# Antibody Fv designs against an EthD domain-containing protein from Sporothrix

Target, the Sporothrix EthD domain-containing protein: MPLPLQGPAPSGAGKYVKITMFIKKLPDVSQEYFSAYWANNHVAPALRSKTFREKVRRYNQQHITAENRKQAATFGLPVLDYDGVAEFWVDSLDDWISVATDPDLAAAADGDDKNFMVQPVHVMVSFDHLVLGGDEWKPHDEVDSRL

Starting Fv, with heavy (HC) and light (LC) chains each numbered sequentially: VH: DVQLQESGPSLVKPSQTLSLTCSVTGDSKSGGHQSWIRKFPGNRLEYMGYVGIGGSTYYNPSLKSRISITRDTSKNQYYLDLNSVTTEDTATYYCANGSQSYWGQGTLVTVSA VL: DIVLTQSPATLSVTPGNSVSLSCRASQSVFVKLHWYQQKSHESPRLLIKYTKVLESGIPSRFSGSGSGTDFTLSINSVETEDFGMYFCQQVLTNIDTFGGGTKLEIK

Modelled complex:
Amino acid sequence: MPLPLQGPAPSGAGKYVKITMFIKKLPDVSQEYFSAYWANNHVAPALRSKTFREKVRRYNQQHITAENRKQAATFGLPVLDYDGVAEFWVDSLDDWISVATDPDLAAAADGDDKNFMVQPVHVMVSFDHLVLGGDEWKPHDEVDSRL
Amino acid sequence: DVQLQESGPSLVKPSQTLSLTCSVTGDSKSGGHQSWIRKFPGNRLEYMGYVGIGGSTYYNPSLKSRISITRDTSKNQYYLDLNSVTTEDTATYYCANGSQSYWGQGTLVTVSA
Amino acid sequence: DIVLTQSPATLSVTPGNSVSLSCRASQSVFVKLHWYQQKSHESPRLLIKYTKVLESGIPSRFSGSGSGTDFTLSINSVETEDFGMYFCQQVLTNIDTFGGGTKLEIK
């Protein structure tokens, strides 16, 4: 008999759907250039896209430097070999699919992935279960009149 | 706008290296990758590979041991080297920018003894 | 590798009629598919980016549709200048692939 459970499995009901993308930089692109380009240049078409702004509640980037990998190596555990992790929160998978398949956004971003990262990225879909920590961040709630 | 032009020899002997230059003029602020594509007799197009903004290259696996794409950003020039050519490398060679809205006019390279 | 299969190989049409050209991908490319026209002795001409986004200067009689694995280029009321080869291209991966082409010719 397994040990008694202290409660039910968490449910994704009523929670944001989280899309996580694991990114490797191109071999000849420096870490500093990759991080600057991704944070400041690559995001611009998405942030100008009406579909993206209306559907995505939070977009976060984890930047993974050589120093960070060195720090992680001191744990004695296998270290993942990625240079970045993109995280997107949406109300539903359908909302994410509408963003991911929007031809106007794809055209605005026009091959930009080839400039700095390996394609395709690795992806997972999940939901968050907060175990410790107090404050939720404020979701992006776009009624965007900035044009 | 952007203009691209291929240059190099039109005839190469088997086993030699095919070397082409792509010269880019006009508004070169595209900041994108630069590609080489070839068209065989019979209308088959093959994407050969590219060099990206950071100098990284990606090559078609069918060419990986024979192809080199390099650049000189100060001259806005991009280079294709294809080693150990055979008659099957006879094709029209194009360079194109990352958006592929702009292509060179193409240069026919014939490989024959 | 993602293989693109274009059909038909040759399509004969009388000017003024409408046609549809098919491109099928061996796996999903989402919307990352382009269409080109190439006439004899010319460079490929980009017509449509990302399934349906018309390139600047391309006549509105050209349109694209589809997603995933099945894509269509439509030409409404073919004009004599439209005859030539048409290619699809996937742009999902770092190394692109092209379809084998459809020849559009006068009937």

Nothing here was measured; all structures and effects on binding are computed predictions.

Design 1. Judged against the parent sequence, here the starting Fv, LC Lys49→Tyr with LC Asp96→Trp was predicted to confer greatly diminished binding. Framework residue LC Lys49 had formed a salt bridge with target Asp110, and LC Asp96, in CDR-L3, another with target Lys114. The variant could not be placed reliably on the target, perhaps because two complementary charges had given way to bulky neutral rings. The parent sequence was retained.

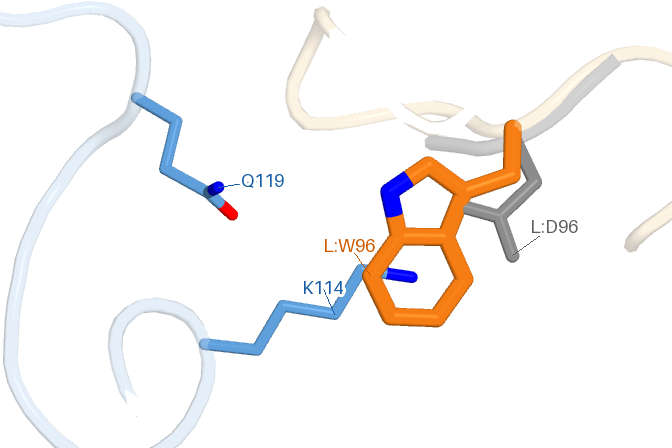
LC Asp96→Trp laid onto the parent's pose near target Lys114 and Gln119, with the old side chain gray, the new one orange and target residues blue. In every panel, a dashed line is a polar contact in that particular model; the discussion ignores those that don't recur across predictions.

Design 2. The CDR-H2 changes HC Tyr50→Ser and HC Gly55→Ser were predicted to hurt binding, and were dropped. HC Tyr50 had packed against target Lys114, whereas the short serine made no lasting contact. HC position 55 only grazed target Asp28 with either residue, so the missing ring was the likelier cause.

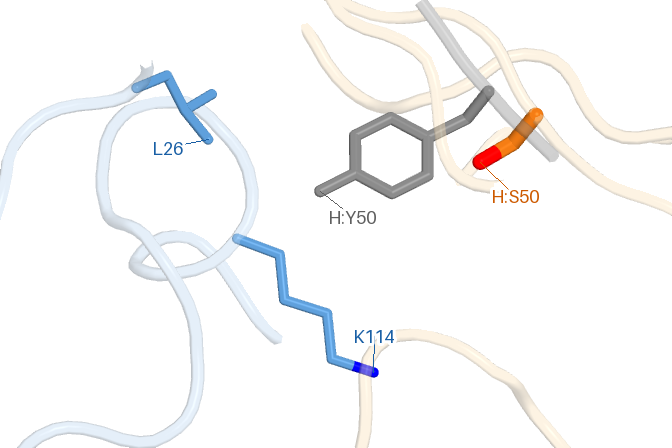
HC Tyr50→Ser with target Leu26 and Lys114.

Design 3. Relative to the parent sequence, HC His33→Leu with HC Tyr50→Ile was computed to be far worse, and was discarded. Both original rings, in CDR-H1 and CDR-H2 respectively, had rested against target Lys114. A flat ring can lie along a lysine's hydrocarbon stem, and two branched side chains may have fitted it poorly, but the model gave no dependable complex to inspect.

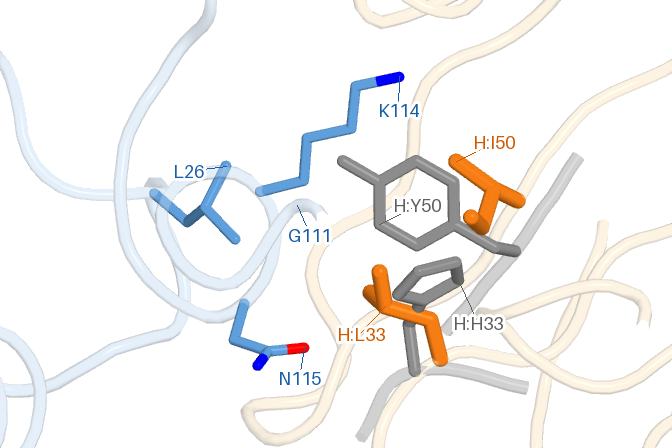
HC His33→Leu and HC Tyr50→Ile with target Leu26, Gly111, Lys114 and Asn115.

Design 4. Compared with the parent sequence, HC His33→Tyr with LC Lys32→Tyr conferred improved predicted binding. HC Tyr33 kept the contact with target Lys114 and also reached target Gly111. In CDR-L1, LC position 32 exchanged a salt bridge to target Asp113 for packing on helical target Ala106. Glycine and alanine leave room for a ring to approach closely, which may have outweighed the lost charge pair. This design became the parent sequence.

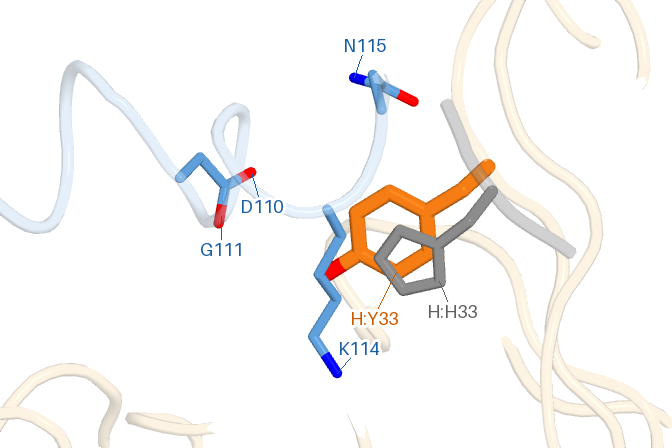
HC His33→Tyr with target Asp110, Gly111, Lys114 and Asn115.

Design 5. The HC Tyr50→Phe and LC Tyr32→Trp changes were expected to hurt binding, and neither was kept. In the current parent, HC Tyr50 both packed on target Lys114 and hydrogen-bonded to its backbone; phenylalanine, lacking the hydroxyl, only packed. LC Trp32 met target Ala100 instead of Ala106. Its neighbors shifted too, with LC Phe30 gaining target Ile97 and Ala100 while LC Tyr50 and LC Val53 lost target Ala107. Either the missing bond or this rearrangement could have been responsible.

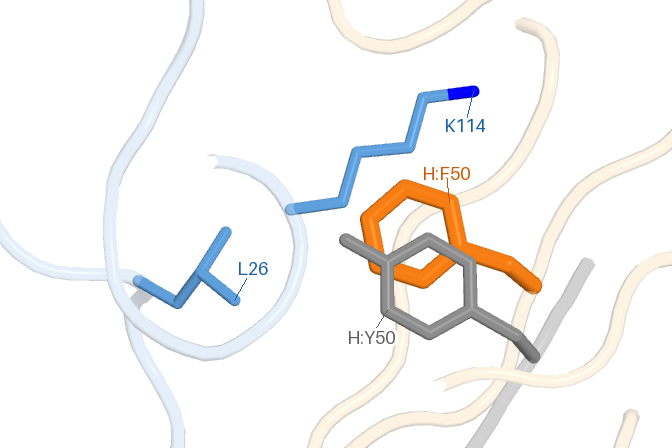
HC Tyr50→Phe with target Leu26 and Lys114.

Design 6. Set against the parent sequence, HC Ser56→Ala with LC Phe30→Leu was modelled as the better binder. HC position 56, in CDR-H2, gave up a hydrogen bond to the backbone of target Asn115 and packed on target Asp28 instead. In CDR-L1, LC Phe30 had held no stable contact, and leucine merely brushed target Ala100. These modest differences did not clearly explain the gain. Both changes entered the parent sequence.

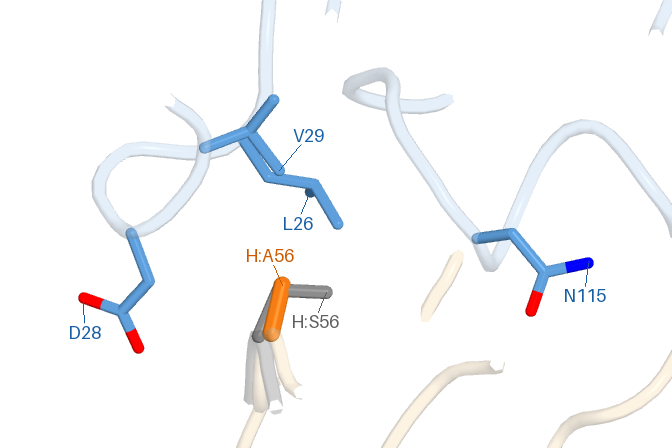
HC Ser56→Ala with target Leu26, Asp28, Val29 and Asn115.

Design 7. Judged against the parent sequence, LC Tyr32→Trp with LC Asn94→Asp was predicted to confer sharply diminished binding, and was rejected. LC Tyr32 had rested on target Ala106. LC Asn94, in CDR-L3, had hydrogen-bonded to target Lys114, Met117 and Gln119 and packed on target Val118 and Gln119. No trustworthy complex emerged. Aspartate lacks asparagine's donor group and may have disrupted that network, although the tryptophan had also appeared in a weaker design.

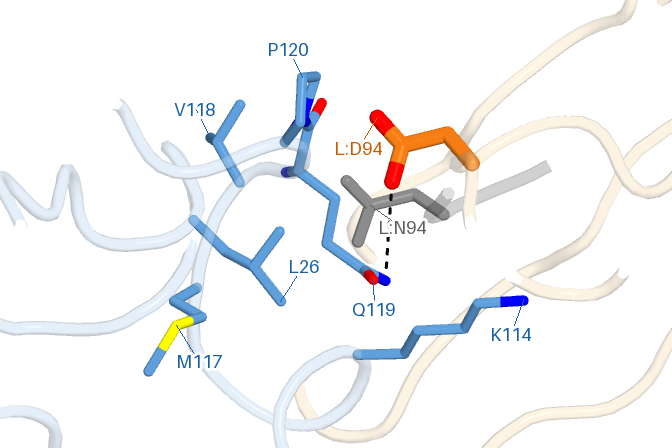
LC Asn94→Asp with target Leu26, Lys114, Met117, Val118, Gln119 and Pro120.

Design 8. The HC Tyr33→Val and HC Gly54→Ser changes were predicted to be about neutral for binding, so the parent sequence stood. HC Val33 still packed on target Lys114 but no longer on Gly111, while HC Ser54, in CDR-H2, turned a glancing contact with target Tyr33 into packing. HC Tyr47 replaced LC Thr93 as a hydrogen-bond partner of target Lys114. Gains and losses may have cancelled; a ring at HC position 33 was apparently dispensable in this setting.

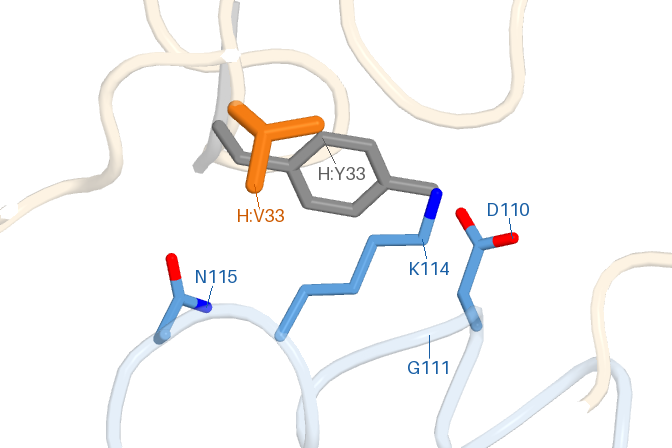
HC Tyr33→Val with target Asp110, Gly111, Lys114 and Asn115.

Design 9. Relative to the parent sequence, LC Val53→Leu with LC Leu92→Phe was computed to bind better. LC position 53, in CDR-L2, kept target Pro103 but lost Ala107. LC Phe92, in CDR-L3, preserved a backbone hydrogen bond to target Gln119 and added packing on target Pro120. Aromatic rings pair well with proline, making this a plausible source of the gain, even though LC Tyr50 let go of target Asp110. Both changes were carried into the parent sequence.

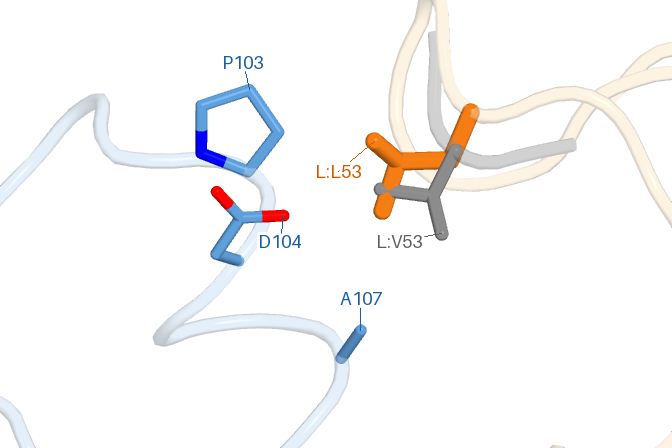
LC Val53→Leu with target Pro103, Asp104 and Ala107.

Design 10. Compared with the parent sequence, HC Ile53→Trp with LC Asn94→Asp conferred much poorer predicted binding, and was set aside. In CDR-H2, HC Trp53 still packed on target Tyr37 and Asn115 but lost isoleucine's backbone hydrogen bond to Asn115. LC Asp94 retained its packing and a bond to the backbone of target Gln119, but lost the rest of the network, including the bonds to target Lys114 and Met117. This repeated setback suggested that the site needed a neutral amide.

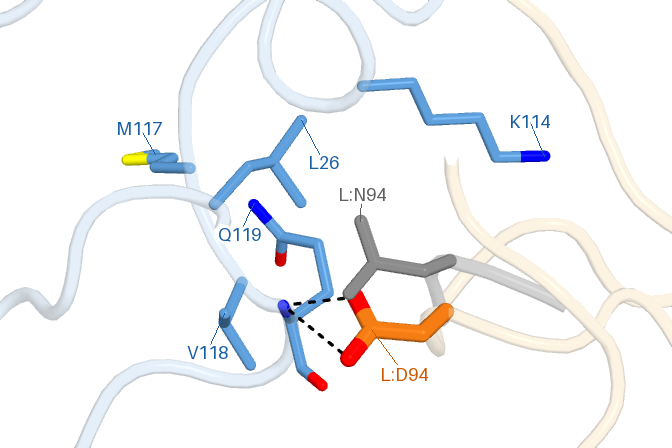
LC Asn94→Asp with target Leu26, Lys114, Met117, Val118 and Gln119.

Design 11. The HC Ala56→Val and LC Tyr50→Ser changes were predicted to hurt binding, and were not adopted. HC Val56 packed on target Leu26 and Val29, which alanine had only skimmed, but neighboring HC Thr57 lost a hydrogen bond to target Asp28. In CDR-L2, LC Tyr50 had spanned target Pro103, Ala106 and Ala107, whereas serine reached only Pro103. Uncovering this nonpolar helical face probably cost more than valine supplied.

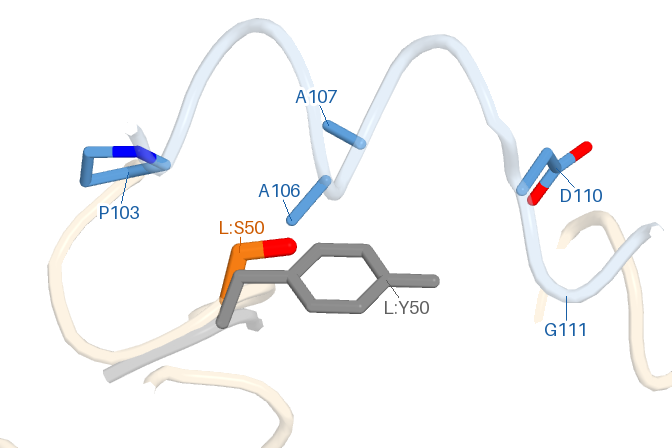
LC Tyr50→Ser with target Pro103, Ala106, Ala107, Asp110 and Gly111.

Design 12. Set against the parent sequence, HC Gly32→Pro with HC Tyr50→Lys was modelled as far worse, and was discarded. HC Lys50 replaced the ring and its hydrogen bond with a positive charge close to target Lys114, a likely repulsion. In CDR-H1, HC Pro32 lost glycine's faint contact with target Asn115 and may have constrained the loop. HC Tyr33 also came away from target Gly111 and Lys114.

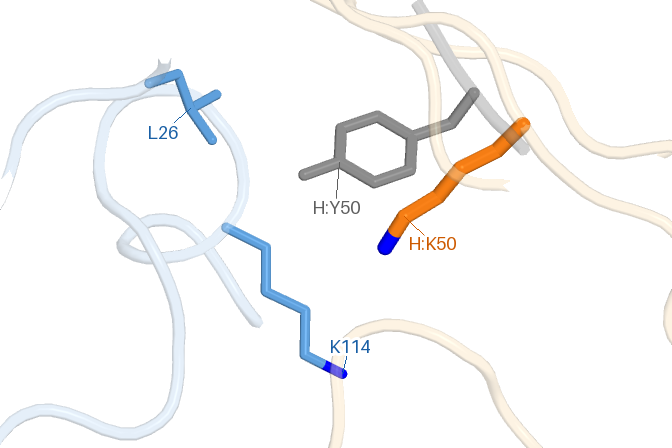
HC Tyr50→Lys with target Leu26 and Lys114.

Design 13. Judged against the parent sequence, LC Leu30→Val with LC Val91→Ile conferred essentially no change in predicted binding. LC Val30 packed on target Thr101, which leucine had just grazed. LC Ile91, in CDR-L3, lightly touched target Gln119, as valine had, and also Lys114. Such conservative exchanges at marginal contacts seemed to matter little, and the parent sequence remained.

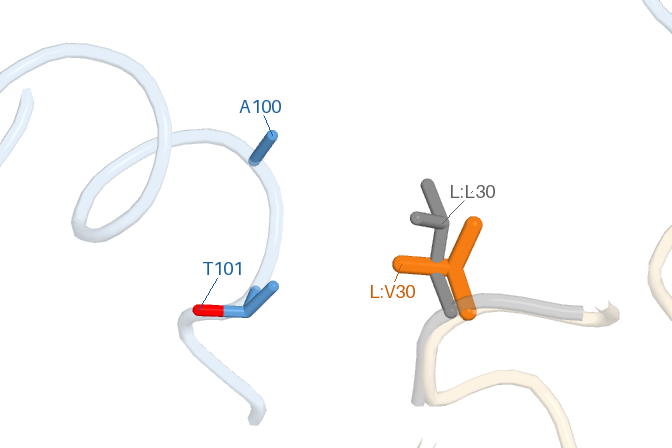
LC Leu30→Val with target Ala100 and Thr101.

Design 14. The HC Tyr50→Gln and LC Phe92→Met changes were expected to hurt binding, and were dropped. HC Gln50 kept the hydrogen bond to the backbone of target Lys114 but not the packing, the reverse of phenylalanine in design 5. LC Met92 lost both the Pro120 contact and the bond to Gln119 on the target. Flexible side chains apparently substituted poorly for one or both rings.

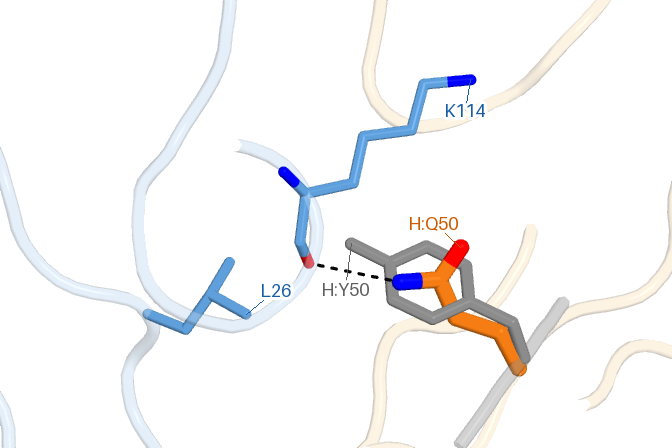
HC Tyr50→Gln with target Leu26 and Lys114.

Design 15. Relative to the parent sequence, HC Thr57→Ser with HC Tyr58→Val, both in CDR-H2, was computed to be roughly equivalent. HC Ser57 lost threonine's hydrogen bonds to target Asp28, while HC Val58 packed on target Leu26 as tyrosine had. The bonds to Asp28 thus appeared to contribute little, and a smaller nonpolar group seemed adequate for Leu26. The parent sequence was kept.

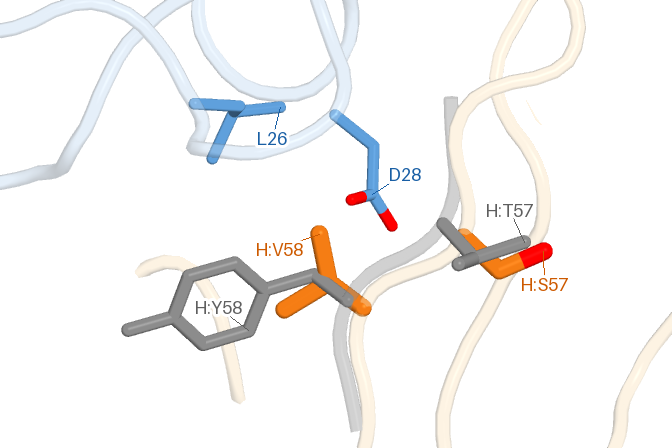
HC Tyr58→Val and HC Thr57→Ser with target Leu26 and Asp28.

Design 16. Compared with the parent sequence, HC Tyr50→Leu with LC Phe92→Leu conferred diminished predicted binding, and was rejected. HC Leu50 packed on target Lys114 but could not supply the hydrogen bond. LC Leu92 lost its hold on target Gln119 and Pro120, although LC Thr93 took up contact with the proline. The result was consistent with a preference for both original rings, without separating their contributions.

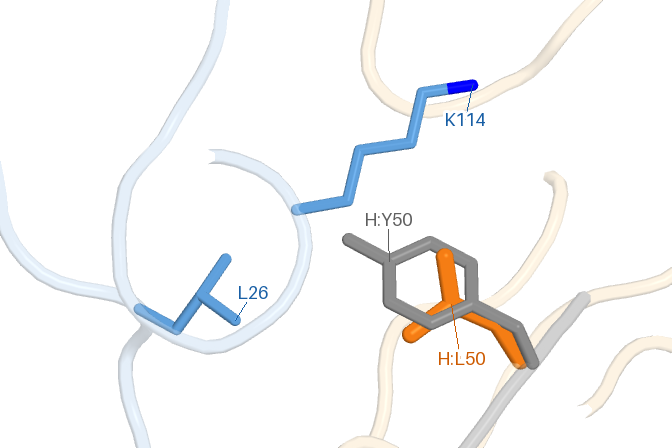
HC Tyr50→Leu with target Leu26 and Lys114.

Design 17. The HC Ile53→Met and HC Ser99→Glu changes were predicted to be about neutral for binding, leaving the parent sequence in place. Unlike tryptophan, HC Met53 preserved both the packing on target Tyr37 and Asn115 and the backbone bond to Asn115. In CDR-H3, HC Glu99 lost serine's hydrogen bonds to target Asp110 but packed on Asp110 and Gly111 and bonded to the Gly111 backbone, perhaps in compensation.

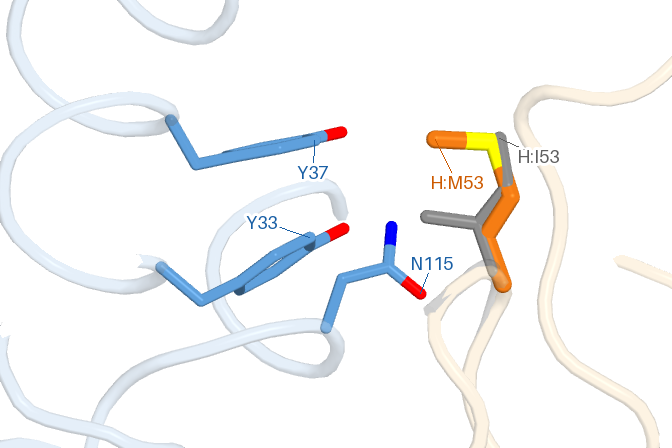
HC Ile53→Met with target Tyr33, Tyr37 and Asn115.

Design 9 was the best overall, with a confidently modelled interface and far better predicted binding than the starting Fv. It carried HC His33→Tyr, HC Ser56→Ala, LC Phe30→Leu, LC Lys32→Tyr, LC Val53→Leu and LC Leu92→Phe.

Final sequence: VH: DVQLQESGPSLVKPSQTLSLTCSVTGDSKSGGYQSWIRKFPGNRLEYMGYVGIGGATYYNPSLKSRISITRDTSKNQYYLDLNSVTTEDTATYYCANGSQSYWGQGTLVTVSA VL: DIVLTQSPATLSVTPGNSVSLSCRASQSVLVYLHWYQQKSHESPRLLIKYTKLLESGIPSRFSGSGSGTDFTLSINSVETEDFGMYFCQQVFTNIDTFGGGTKLEIK

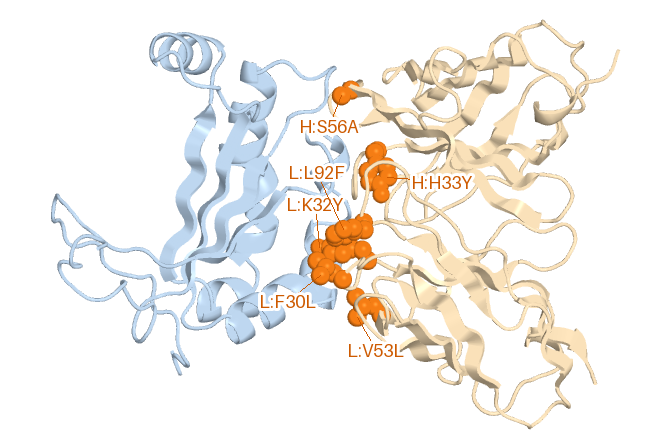
The final complex, with the target pale blue, the binder pale orange and side chains that differ from the start as orange spheres.

Because changes came in pairs, preferences at single positions remained inferences. The predictions favored a binder that surrounded target Lys114, with an acid at LC 96, a packing side chain at HC 33 and tyrosine at HC 50. Every design replacing that tyrosine fared worse, suggesting that both ring and hydroxyl counted. Along target Met117 to Pro120, they favored asparagine at LC 94 for hydrogen bonding and phenylalanine at LC 92 for packing. The helical face from target Pro103 to Ala107 suited tyrosines at LC 32 and LC 50 and leucine at LC 53, while target Tyr37 and Asn115 accepted isoleucine or methionine at HC 53. LC 30, LC 91, HC 57, HC 58 and HC 99 appeared more tolerant. The predictions argued against a positive charge beside target Lys114, aspartate at LC 94, serine at LC 50, tryptophan at LC 32 or HC 53, and replacing the charged LC 49 and LC 96 together with aromatics.